Nanobody designs against a Nocardiopsis alba PqqD family chaperone

The target was a lasso peptide biosynthesis chaperone of the PqqD family from Nocardiopsis alba, possibly one domain of the full protein.

Target sequence: MEFIDDTSIISTETEDGIVLLDQRKGVYWHLNGTAAEILRSLREDGDRDVAVAEIRDRYGIDESRARNDVEDLIRSLESVGVLRR

Starting nanobody: QVQLQESGGGLVQAGGSLRLSCAASGSPVKDLVVGWYRQAPGKQRELVAVIVGTITGYADSVKGRFTISRDNAKNTVYLQMDSLRPEDTAVYYCNAFDPDDPEIQYWGQGTQVTVSS

In silico complex, binder last:
Amino acid sequence: MEFIDDTSIISTETEDGIVLLDQRKGVYWHLNGTAAEILRSLREDGDRDVAVAEIRDRYGIDESRARNDVEDLIRSLESVGVLRR
Amino acid sequence: QVQLQESGGGLVQAGGSLRLSCAASGSPVKDLVVGWYRQAPGKQRELVAVIVGTITGYADSVKGRFTISRDNAKNTVYLQMDSLRPEDTAVYYCNAFDPDDPEIQYWGQGTQVTVSS
């Protein structure tokens, strides 16, 4: 799993979650709550299964629900060009 | 086939607010990449805001002033525009596409926003 270009995507923690600046497009992306937690896990470890386990444990939800949330965020980030397939 | 209908445009004084609506039919907005674009006379169309899944994105020129949101029950995406400036004057267009089929782009008819100084 890989961001399109690490130097073009800048992340900043905010009180509402995470903001990603895509410098090429001039676009700011906002991730809140669970999405921010998933992104933090993916940036730290780069492993979907780790993120699923962390989200499952942090929010007390079953693994299938956590996996859906992780995969949905990944698809969303891919669809807007933040992540590379 | 997706159809998009914009509403909520109008005339407003600088510093004012407007809320645009984009009502969709044919597919749930939760499954689409939905964006707002604007085009001022003589200028190229530019991205303003986009929502997909749980994430939202904004052009630098509108950060902190505009908010995109989605109501899945009404199948509608909104653009709340605060602290409006004369340079925000444009026709605003709703756009949507399925991330799995991005070559097919859907557009609304546009709604005019005019900000007077």

The site combined a strand of the target, Gly26 to Leu31, with a helical surface around Ser76. The binder's CDR2 and adjoining framework lay along the strand, pairing backbone to backbone. Residues are numbered sequentially along each chain, not by an antibody scheme. All structures and outcomes here were computed, not measured. Each design was made from, and compared with, the best so far, called the incumbent.

1. The first design put glutamate in place of the binder's Tyr58, a CDR2 residue that paired with the backbone of target Tyr28 and rested against His30. Predicted affinity rose, and this became the incumbent. Glutamate kept both contacts and added a hydrogen bond to His30, the likely source of the gain.

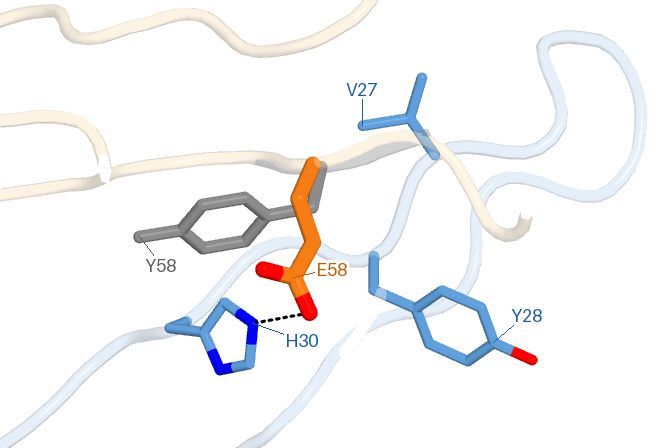
Glutamate in place of Tyr58 near target Val27, Tyr28 and His30, with the old side chain gray, the new one orange and target residues blue. These views use one predicted model apiece and draw its polar contacts as dashes; the description keeps to bonds found in a majority of the models.

2. Leucine went in place of CDR2 Thr56, which made a backbone hydrogen bond with target His30. The variant was predicted to bind about as strongly as the incumbent, which stayed. The bond survived, suggesting that this position worked mainly through its backbone.

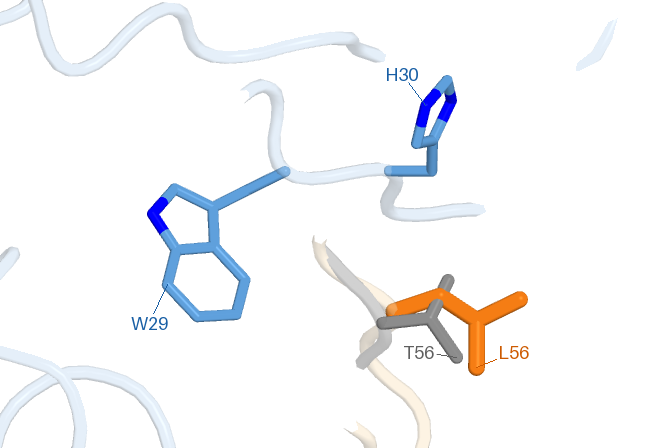
Leucine in place of Thr56, beside target Trp29 and His30.

3. Isoleucine went in place of CDR2 Thr54, which grazed target Ala35 and Leu73. Predicted binding worsened, and the substitution was dropped. Isoleucine packed against Ala35, but binder Ile55 lost contact with target Trp29, probably a poor trade.

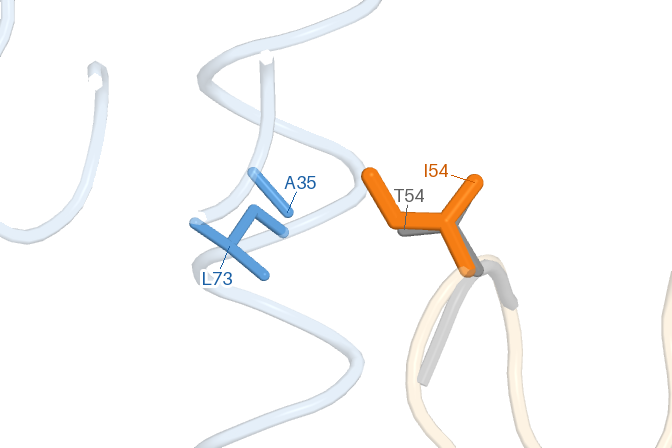
Isoleucine in place of Thr54, beside target Ala35 and Leu73.

4. Serine went in place of CDR2 Gly57, which lightly touched target Val27, Tyr28 and Trp29. Modelled binding was far looser, so glycine stayed. No reliable bound arrangement emerged; the paired strands may have left no room for a side chain.

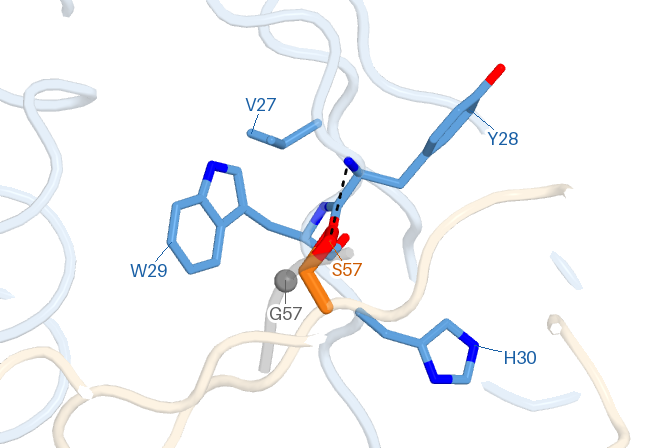
Serine in place of Gly57, beside target Val27 through His30.

5. Tyrosine went in place of CDR2 Ile55, which nestled against target Trp29, Leu31 and Ser76. The binder appeared to fall far short of the incumbent in predicted affinity, and isoleucine was kept. The variant could not be placed confidently, perhaps because its ring was too large for the space between strand and helix.

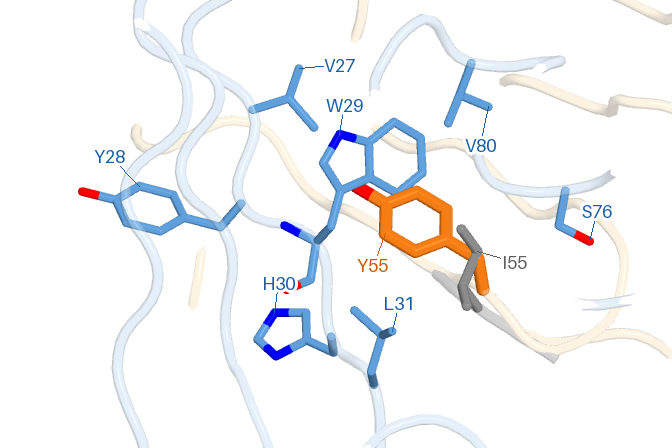
Tyrosine in place of Ile55, overlaid on the incumbent's pose near target Trp29, Leu31 and Ser76.

6. Isoleucine went in place of CDR3 Pro99, which only brushed target Ser79. The result was a gain in predicted affinity and a new incumbent. Isoleucine packed against Arg75 and Ser79, probably covering helix surface that the compact proline could not reach.

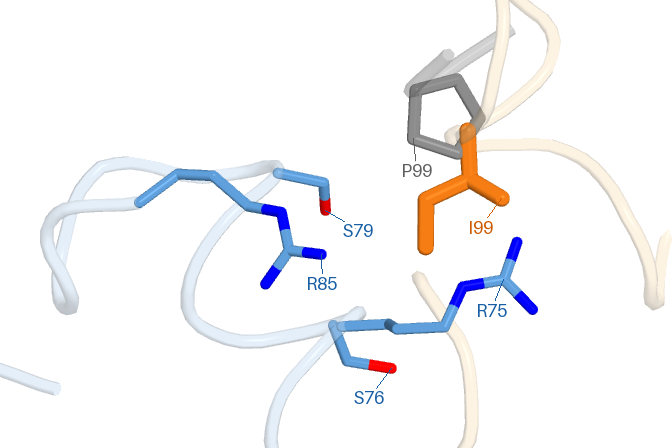
Isoleucine in place of Pro99, near target Arg75, Ser76, Ser79 and Arg85.

7. Tyrosine went in place of CDR3 Phe97, which made slight contact with target Ser79. This variant engaged the target more strongly in the prediction and was carried forward. Its own contact remained slight, but binder Ile55 exchanged target Leu31 for Leu73 and Leu77, so the benefit may have come from indirect repacking.

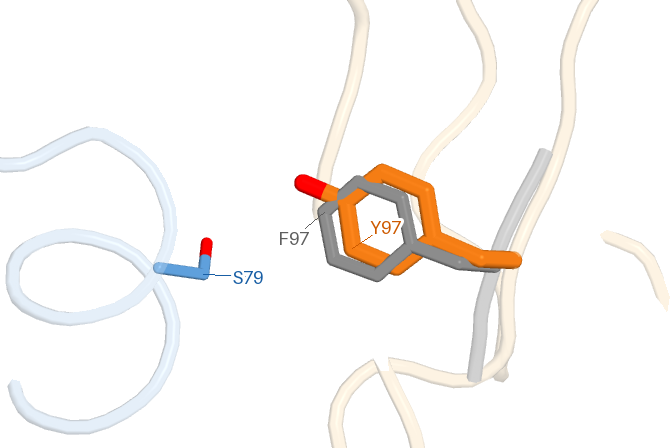
Tyrosine in place of Phe97, beside target Ser79.

8. Serine went in place of CDR2 Thr54, then skimming target His30, Ala35 and Leu73. Predicted binding held, and the incumbent stood. Serine added only faint contacts with Asn32 and Ser76, suggesting that threonine's methyl group contributed little.

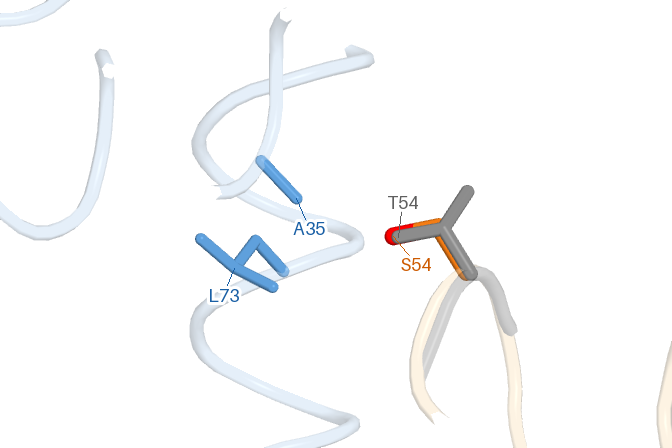
Serine in place of Thr54, beside target Ala35 and Leu73.

9. Tyrosine returned in place of CDR2 Glu58, which paired with target Tyr28 and both packed against and hydrogen-bonded to His30. Modelled binding was much looser, so glutamate stayed. The His30 hydrogen bond disappeared, and binder Ile55 shifted from target Leu73 to Leu31. Together with the first design, this pointed to the value of that bond.

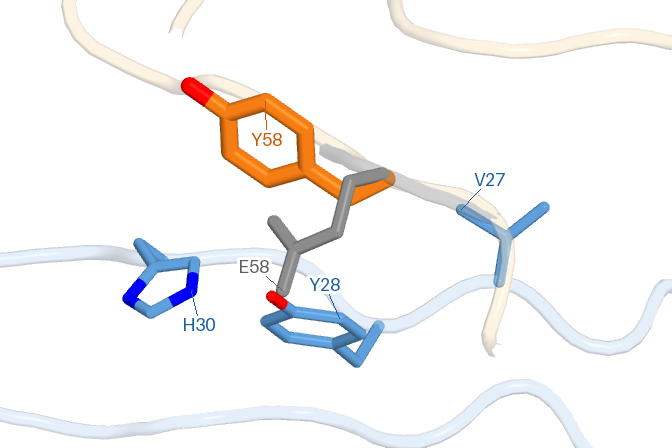
Tyrosine in place of Glu58, near target Val27, Tyr28 and His30.

10. Threonine went in place of CDR2 Gly57, which bordered target Val27, Tyr28 and Trp29. The binder appeared far weaker than the incumbent in the prediction and was set aside. As with serine, no dependable complex emerged, suggesting a need for glycine's small size or backbone freedom.

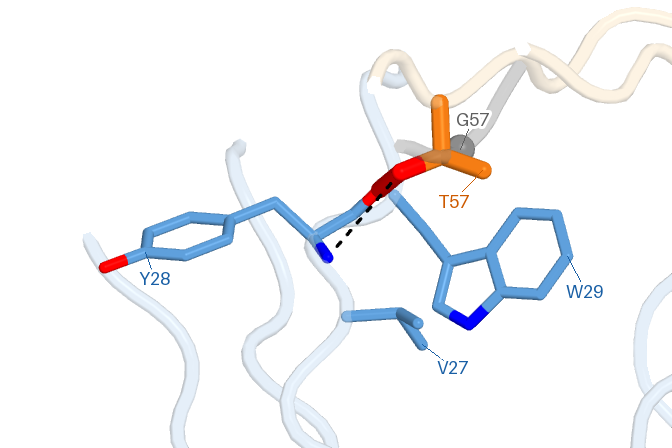
Threonine in place of Gly57, beside target Val27, Tyr28 and Trp29.

11. Glutamine went in place of CDR2 Gly53, which grazed target Ser76. Predicted affinity fell, and glycine was retained. Glutamine reached target Asp72, so the contacts did not explain the loss; the loop may have needed glycine's flexibility.

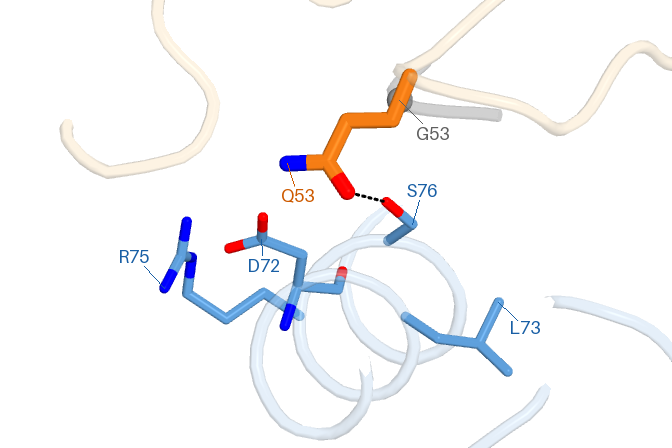
Glutamine in place of Gly53, near target Asp72, Leu73, Arg75 and Ser76.

12. Isoleucine went in place of CDR3 Asp100, which formed a salt bridge with target Arg75. The variant was predicted to bind far less strongly than the incumbent and was discarded. Isoleucine found no stable partner, and binder Ile55 traded target Leu73 and Leu77 for Leu31. The charge pair had probably helped anchor the binder on the helix.

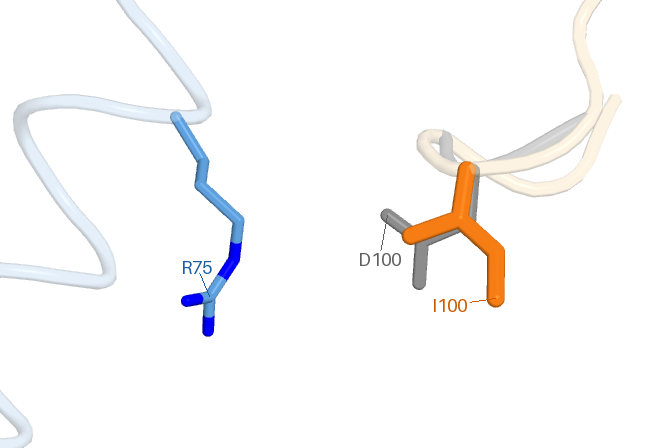
Isoleucine in place of Asp100, beside target Arg75.

13. Tyrosine went in place of CDR2 Val52, which sat against target Ser76. Predicted binding worsened sharply, so valine stayed. The binding arrangement became uncertain, plausibly because an aromatic ring could not fit so close to the helix.

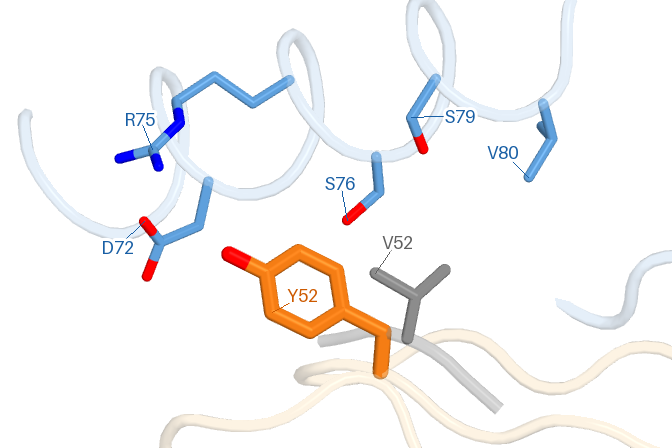
Tyrosine in place of Val52, near target Asp72, Arg75, Ser76, Ser79 and Val80.

14. This design combined threonine in place of Pro102 with histidine in place of Gln105, both CDR3 positions without lasting target contact. Modelled binding tightened, and both substitutions entered the incumbent. Thr102 packed against target Ser79, binder Tyr97 hydrogen-bonded to the Ser79 backbone, and binder Ile99 reached target Ser76, while His105 made no consistent contact. The loop seemed to settle onto the helix, though this design alone could not apportion the credit.

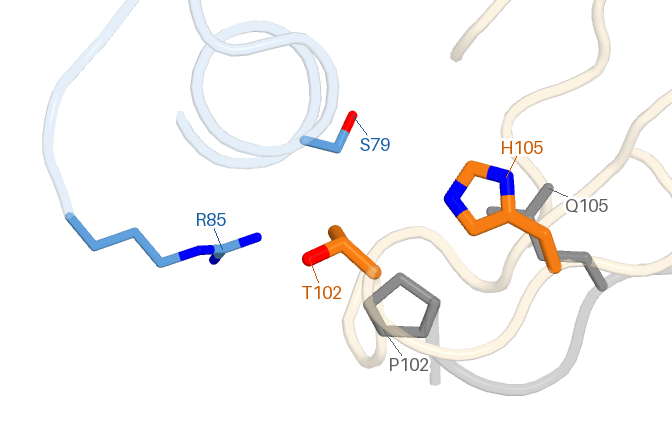
Threonine in place of Pro102 and histidine in place of Gln105, with target Ser79 and Arg85.

15. Isoleucine went in place of CDR2 Thr56, the backbone partner of target His30. The binder appeared to match the incumbent in predicted affinity, and threonine stayed. As with leucine, the backbone bond persisted and the greasier side chain found nothing new.

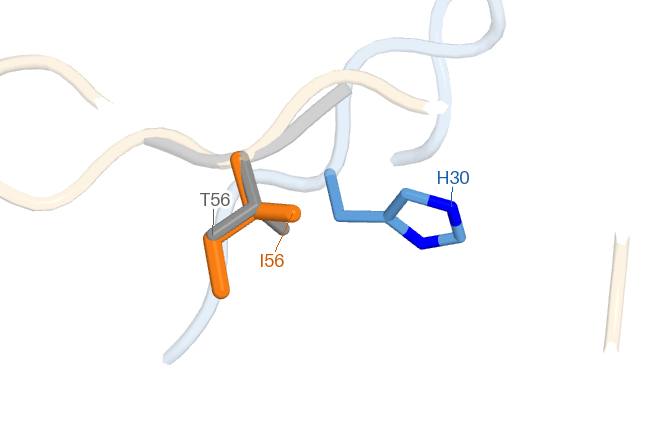
Isoleucine in place of Thr56, beside target His30.

16. Leucine went in place of CDR1 Val33, which brushed target Ser79 and Val80, and aspartate in place of CDR3 Tyr97, which hydrogen-bonded to the Ser79 backbone. Predicted affinity was about level, and neither substitution was kept. Leu33 packed against Ser79, while Asp97 lost the hydrogen bond and binder Ile99 left Ser79. Gains and losses may have cancelled, but neither substitution was tested alone.

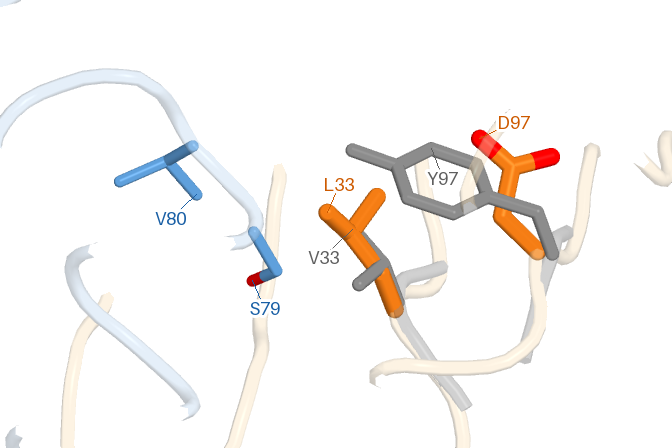
Leucine in place of Val33 and aspartate in place of Tyr97, with target Ser79 and Val80.

17. Proline returned in place of CDR3 Thr102, which lay against target Ser79. The variant engaged the target less strongly in the prediction, so threonine stayed. Proline lost that contact, and binder Ile99 left target Ser76. Because His105 was still present, this showed that Thr102 contributed in its own right, probably by helping seat the loop.

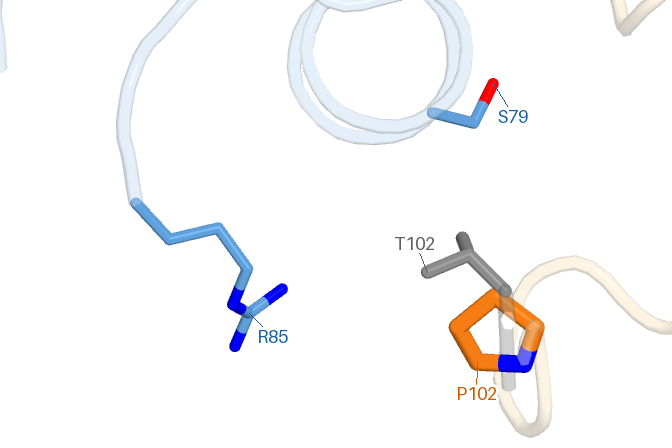
Proline in place of Thr102, near target Ser79 and Arg85.

The best overall was design 14, which carried Glu58, Tyr97, Ile99, Thr102 and His105. Its predicted binding was far better than that of the starting nanobody, and its interface was modelled with confidence.

Final sequence: QVQLQESGGGLVQAGGSLRLSCAASGSPVKDLVVGWYRQAPGKQRELVAVIVGTITGEADSVKGRFTISRDNAKNTVYLQMDSLRPEDTAVYYCNAYDIDDTEIHYWGQGTQVTVSS

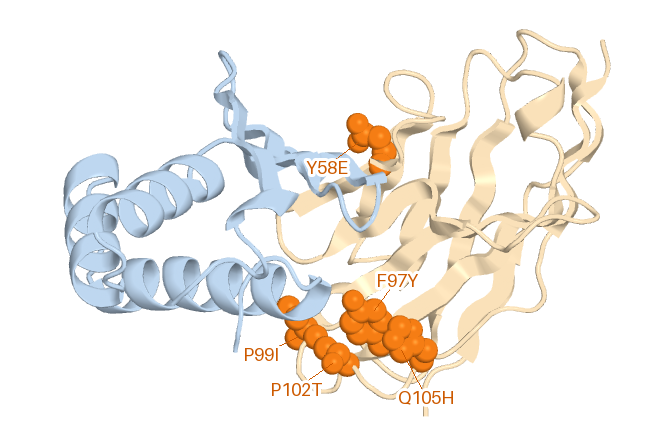
The final complex, with the target pale blue, the binder pale orange and side chains that differ from the start as orange spheres.

Along the target's strand, the predictions favored backbone pairing through binder positions 56, 58 and 60, with glutamate at 58 to hydrogen-bond to target His30. Position 56 accepted threonine, leucine or isoleucine. Binder Leu47, Val50 and Lys63 packed against target Val27, Trp29 and Tyr28 respectively, though none was varied.

Toward the helix, they favored modest aliphatic side chains: binder Val52 against target Ser76, and binder Ile55 among target Trp29, Leu73, Ser76 and Leu77. In CDR3, they favored Asp100 for its salt bridge with target Arg75, and Ile99 and Thr102 for packing around target Ser79. Tyrosine was preferred over phenylalanine at 97, while the value of His105 remained unresolved.

The predictions argued against crowding CDR2, favoring glycine at 53 and 57, a small polar residue at 54, and no tyrosine at 52 or 55. They also disfavored proline at 99 or 102, and giving up the acidic side chain at 58 or 100.